# Fitting a helical minibinder to Csa5

The site on Csa5, a type I-A CRISPR-associated protein from a Candidatus Bathyarchaeota archaeon, poses a problem of mixed chemistry. Its helices expose aliphatic and aromatic side chains among charged and hydroxyl-bearing ones, so a binder has to cover greasy surface while leaving polar groups with partners or water. All structures and binding effects described here come from computation, and none has been measured at the bench.

The target sequence: MSKLYDLFSNPAVESFGRALRYALMTCEDYASLIELEYVETPVEFAESLKKFIRRYDACARRYERETGQRSYRPNEAELDELVRLTEEYKVRTVCSALIAHALVRPAKEE

The starting minibinder, 76 residues long: SDEELLERAFRKFRRVLRRARRKVRRARRRGEPPDIEEEAEQLQLIFEIQIILVEFIDRGEEPDEEELEEFEEVLA

Predicted complex (target, then binder):
């Protein structure tokens, strides 16, 4: 019914949003959020997320060492789903959903 | 028009995000927790407006007067 709920609750959005939040809070990675702010095409979107995944791997390993807990790790299937969402929504709206997840709060893990 | 409002929503989102980022950086330098609850709420409201406007554009529909007033207040 509400497309806001569908997009914001999409598991791939939740997964990458949480990863963006961890990268921001653990590694001070503001660059990924800034890049998403200026992404305009699905190709740019996919490239930006692939760059993030590569940078995030080091952050995730650091988090796991420091806390003893598993880091939330996005995968290629979730990336493919996010790219698919840019066919249903404007690219900038998908970017806004990811950024909102990273700053407002991660999806609840219950 | 809906498309002009959507562009305003994207620009407002960017402005609020940059403000939140500056607060996070400043708080980190001071060893304090960032106070970005207001910015987080604003980002969520603006995101909601983006979704509504995308739907209206896709359907060729227009917001009513009450919705337009709400959008203007958030995007001011």
């Amino acid at each position: 019914m509400s497309k806001l709920y569908d997009l914001f609750s999409n598991p791939a959005v939740e997964s990458f949003g949480r990863a963006l939040r961890y990268a921001l809070m653990t590694c001070e990675d503001y660059a990924s959020l800034i890049e998403l702010e200026y992404v305009e095409t699905p190709v740019e979107f996919a490239e930006s997320l692939k760059k993030f995944i590569r940078r995030y791997d080091a952050c995730a390993r650091r988090y796991e060492r420091e806390t003893g807990q598993r880091s939330y790790r996005p995968n290629e299937a979730e990336l493919d789903e996010l790219v698919r969402l840019t066919e249903e929504y404007k690219v900038r709206t998908v970017c806004s959903a990811l950024i909102a997840h990273a700053l407002v709060r991660p999806a609840k893990e219950e | 028009s809906d498309e002009e409002l959507l562009e305003r929503a994207f620009r407002k989102f960017r402005r609020v995000l940059r403000r939140a980022r500056r607060k996070v950086r400043r708080a980190r330098r001071r060893g304090e927790p960032p106070d970005i609850e207001e910015e987080a709420e604003q980002l969520q409201l603006i995101f909601e407006i983006q979704i509504i406007l995308v739907e209206f554009i896709d359907r060729g529909e227009e917001p009513d007067e009450e919705e337009l007033e709400e959008f203007e207040e958030v995007l001011a």

Each candidate is built from the baseline, the best design so far, and compared with it. Every swap is in the binder.

## F13I

F13, on the binder's first helix, rests against target S96 and I99. With isoleucine there, the candidate ranks lower and is set aside. It cannot be placed on the target reliably, so new contacts are unknown, but a branched side chain probably covers this patch less well than a flat ring.

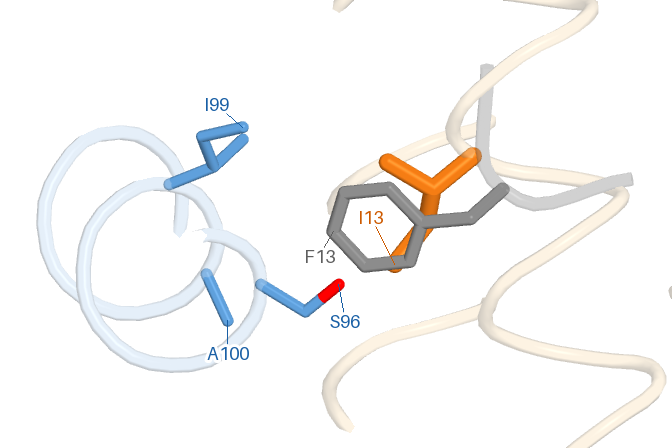
F13I beside target S96, I99 and A100, with the old side chain gray, the new one orange and target residues blue. Here and below, any dashes link polar atoms that lie close in one sampled model; only those that persist from model to model count as bonds in the text.

## I51R

On the second helix, I51 touches target K3, L4 and T93. Arginine makes a poorer predicted binder, and I51 stays. No dependable arrangement emerges, though a long, positive side chain may be unwelcome so near the target's K3.

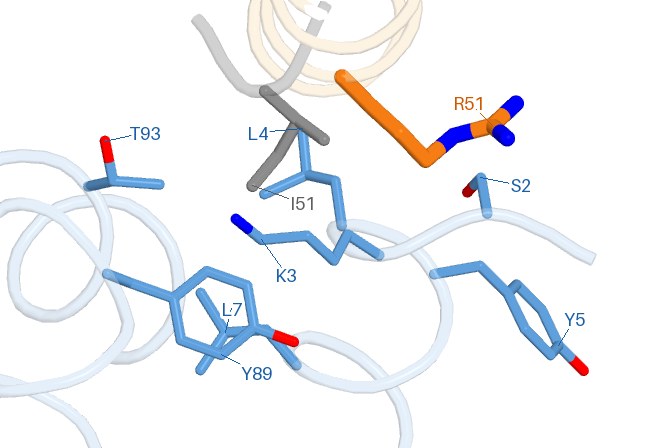
I51R with target K3, L4 and T93.

## V24I

This swap adds one carbon to V24, a first-helix residue lying against target Y30. The candidate is predicted to bind better and becomes the baseline. I24 meets target L24 instead, suggesting that the extra reach finds useful nonpolar surface. Binder R21 also leaves target Y30 and forms a salt bridge with target E37, which may contribute.

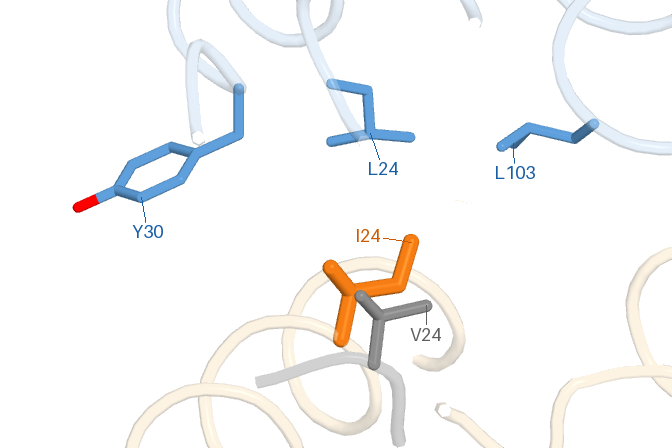
V24I with target L24, Y30 and L103.

## Q44Y

Q44, on the second helix, sits against target V104. With tyrosine in its place, the design ranks far higher, and the swap is carried forward. Y44 contacts target F8, and this greasy patch plausibly prefers a largely nonpolar side chain to an amide. Elsewhere, binder L17 reaches target L33, while binder R18 and R21 lose their salt bridges to target E37.

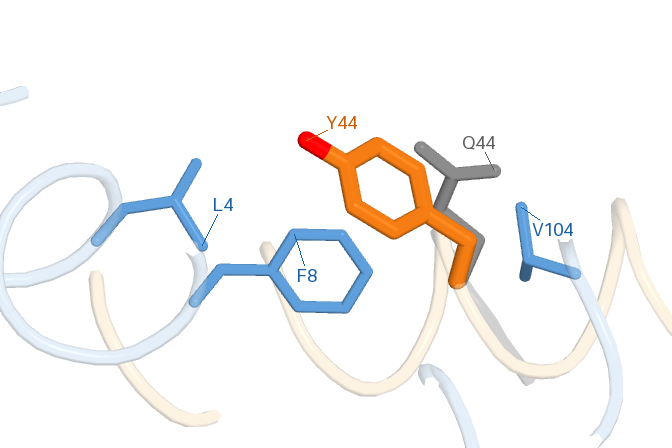
Q44Y with target L4, F8 and V104.

## F13H and I51D

In the baseline, F13 touches target E37, S96 and I99, and I51 touches target K3, L4 and T93. Swapping them for histidine and aspartate gives a far poorer predicted binder, so neither is kept. The modelled complex is too uncertain to read. Both swaps make a nonpolar contact more polar, which may raise the cost of shedding water, but their effects cannot be separated.

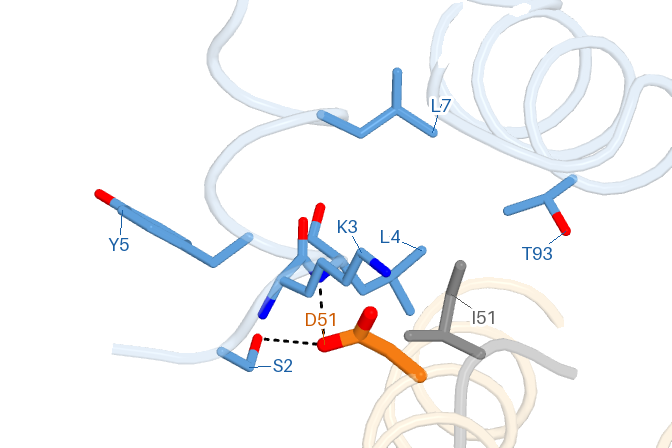
I51D with target K3, L4 and T93.

## L6P

L6, early in the first helix, leans on target K90. The proline candidate is predicted to bind far more weakly and is dropped. P6 makes no lasting contact, and binder F10, R14 and L17 lose their respective contacts with target K90, Y38 and L33. A salt bridge does appear between the binder's own E37 and target R105. Proline lacks a backbone amide hydrogen, so it probably disturbs the helix that presents those three side chains.

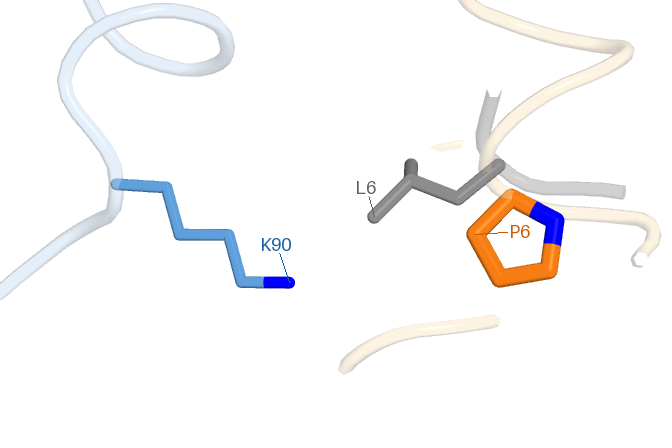
L6P with target K90.

## Y44M and F47L

Two rings on the second helix give way to methionine and leucine: Y44, which touches target F8, and F47, which spans target L4, L7, F8, S96 and A97. The pair ranks higher, and both swaps enter the baseline. M44 lies against target F8 and V104, while L47 retains target L4, S96 and A97. Less bulky side chains may settle more easily between the helices, though this candidate alone cannot say which swap matters.

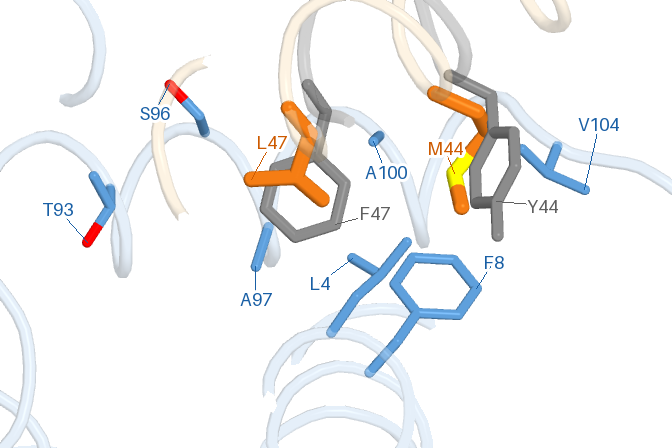
Y44M and F47L with target L4, F8, S96, A97 and V104.

## F10L and I24V

F10, against target R92, becomes leucine, while I24, now against target L24 and M25, returns to valine. Predicted binding is far worse, and the baseline stands. L10 still reaches target R92, and V24 keeps target L24 but loses M25. The cost could come from removing a ring beside arginine, from shortening the reach at position 24, or from both.

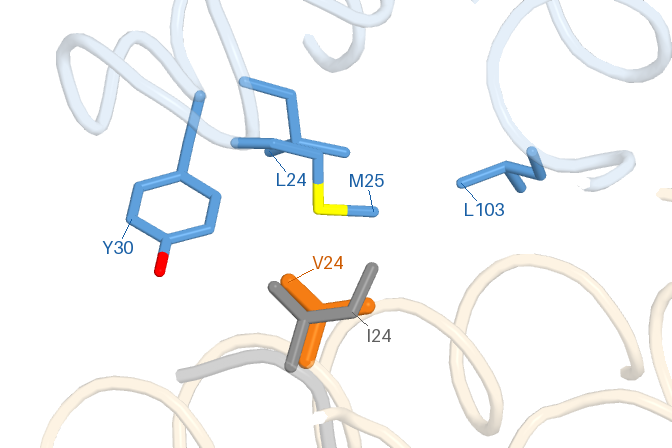
I24V with target L24, M25 and Y30.

## L47I

L47 touches target L4, S96 and A97, and isoleucine moves its branch point nearer the backbone. This candidate ranks lower, so leucine remains. I47 contacts target L4, F8 and S96 but misses A97, and binder I24 slips off target M25. Since the two side chains are isomers, shape is the likely cause.

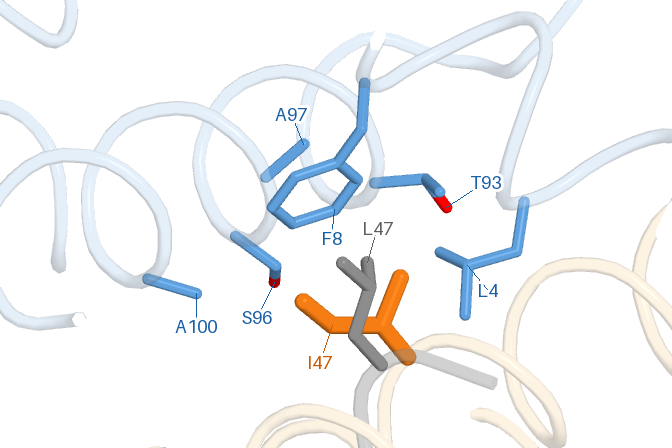
L47I with target L4, F8, S96 and A97.

## L17A

Alanine trims back L17, which meets target E37 and I99 from the middle of the first helix. The result is a better predicted binder and the new baseline. A17 only grazes target E37, I99 and L103. Meanwhile binder F13 gains target A100 and binder R28 gains target M25, as binder I24 and I36 lose target M25 and L103, respectively. Removing bulk may let the neighbouring side chains seat more comfortably.

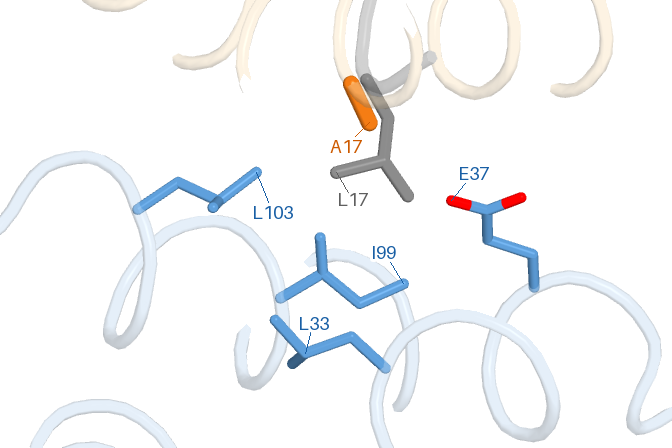
L17A with target E37, I99 and L103.

## F13G

F13 now covers target S96, I99 and A100, and glycine removes its side chain altogether. The candidate is predicted to bind far worse and is discarded. G13 has no consistent partner, and binder R28 parts from target M25. An uncovered patch is the likely cost, perhaps compounded by glycine's tendency to loosen helices.

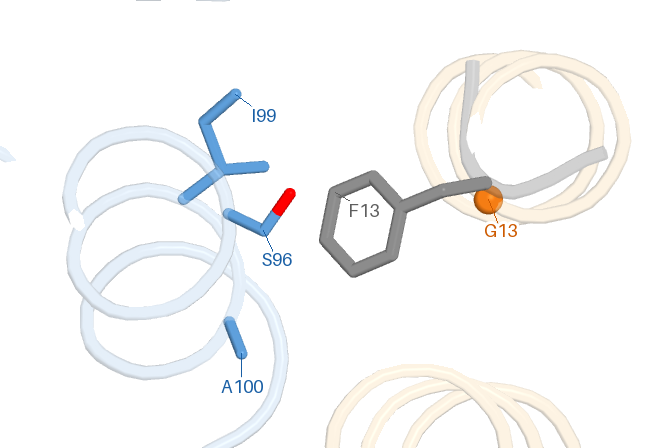
F13G with target S96, I99 and A100.

## I51E

Glutamate replaces I51, which at this stage touches target K3 and L4. The ranking hardly moves, and the baseline keeps isoleucine. E51 still contacts target L4, presumably through its methylene groups. A negative charge may be easier to accommodate near target K3 than arginine's positive one, although no salt bridge appears.

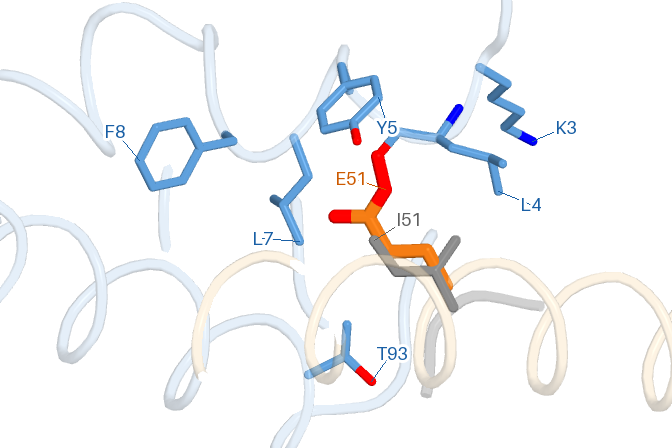
I51E with target K3, L4 and T93.

## V54L

V54, on the second helix, sits against K90 in a target loop. With leucine, the design is predicted to bind about as well, so valine stays. L54 reaches target T93 as well as K90, but the added contact brings no evident benefit.

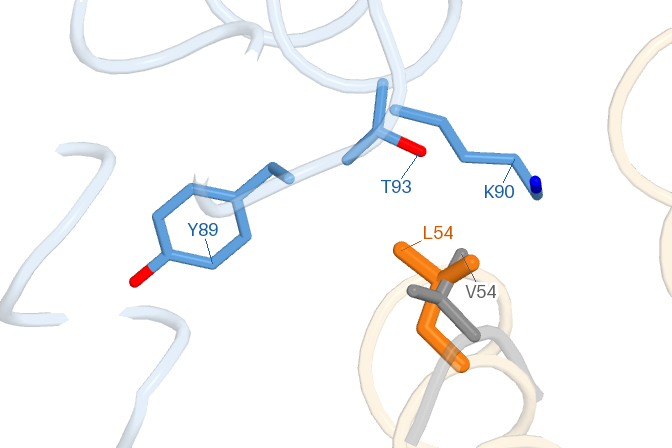
V54L with target Y89, K90 and T93.

## M44Y

This swap restores tyrosine in place of M44, which now touches target L4, F8 and V104. The two designs rank about level, and methionine is retained. Y44 contacts target F8 and V104, so either side chain seems able to cover the patch. That points to F47L as the source of the earlier paired gain, with the caution that position 17 has since changed.

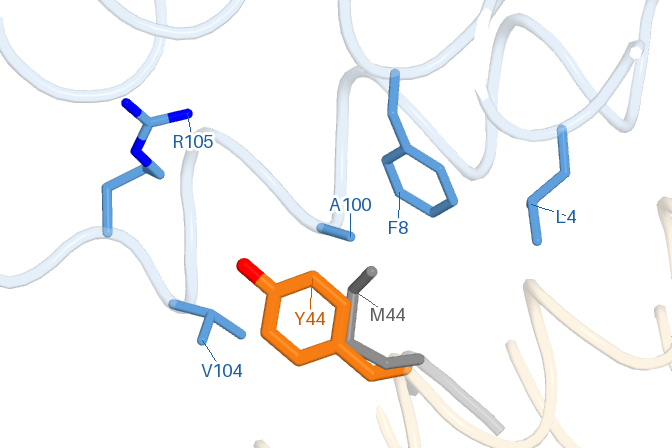
M44Y with target L4, F8 and V104.

## E48M

E48 lies against target L4 from the second helix, and methionine removes its charge. Predicted binding is essentially unchanged, and the swap is not adopted. M48 touches the same leucine, which suggests that glutamate's carbon stem already supplies what this contact needs.

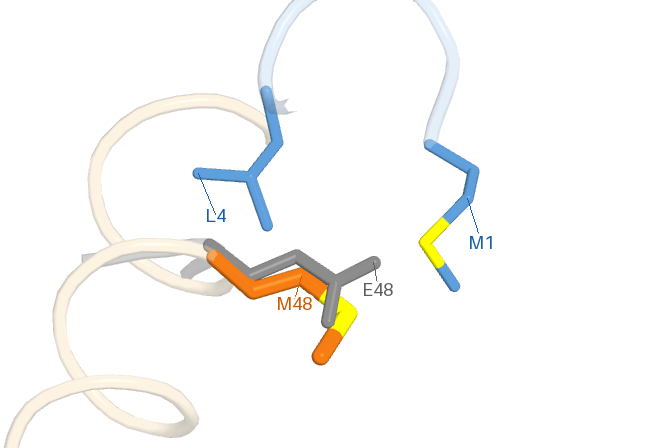
E48M with target M1 and L4.

## F13I on the current baseline

Isoleucine again replaces F13, now in a design where the ring meets target S96, I99 and A100. The candidate ranks far lower, leaving the baseline intact. Its position on the target is again unresolved, but the result fits the idea that greasiness alone cannot stand in for the ring's breadth.

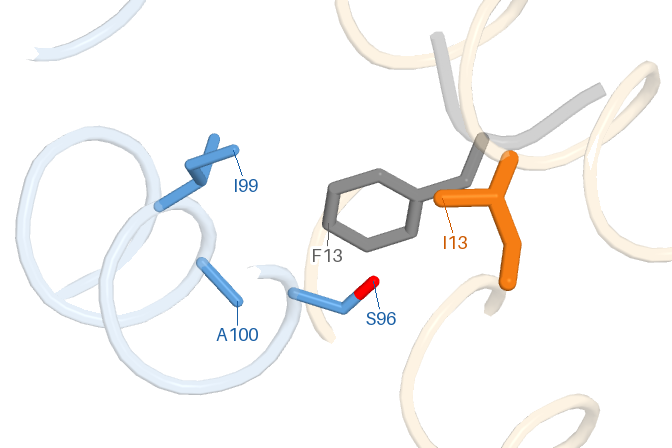
F13I laid onto the earlier design's pose, with target S96, I99 and A100.

## The design with L17A, V24I, Q44M and F47L

The best design overall is the L17A candidate, which carries these four changes and is predicted to bind far more tightly than the start. Its interface is modelled with confidence.

Its sequence: SDEELLERAFRKFRRVARRARRKIRRARRRGEPPDIEEEAEQLMLILEIQIILVEFIDRGEEPDEEELEEFEEVLA

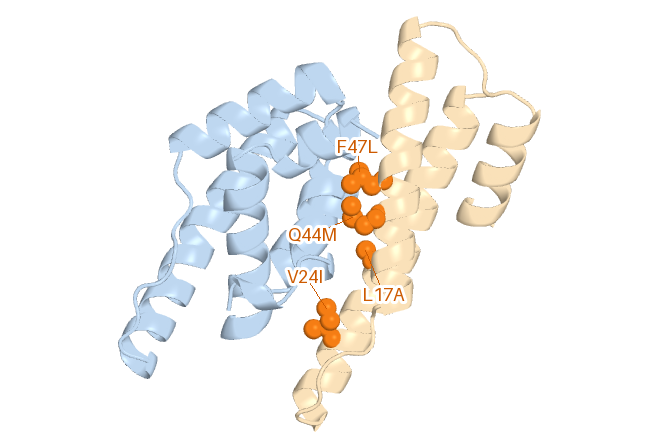
The whole final complex, with the target pale blue, the binder pale orange and side chains that differ from the start as orange spheres.

## What Csa5 wants from a binder

The predictions favor a closely fitted nonpolar core. On the binder's first helix, that means phenylalanine at 13 over target S96, I99 and A100, with a small alanine one turn away at 17. Isoleucine is preferred to valine at 24, though it is not among the final model's main contacts. On the second helix, leucine at 47 suits target L4, F8, S96 and A97, while either methionine or tyrosine at 44 covers target F8 and V104.

Polar contacts surround this core in the model. Binder E7 and R21 form salt bridges with target R92 and E37, and binder R18 and Q50 hydrogen-bond to target Y38 and S96, respectively. No swap tests their worth. Binder positions 48, 51 and 54 accept methionine, glutamate and leucine, in that order, without predicted gain.

The predictions argue against isoleucine or glycine at 13, isoleucine at 47, proline at 6 within the helix, and arginine at 51 beside target K3. They also favor keeping binder F10 against target R92, more tentatively, since it changes only alongside another swap.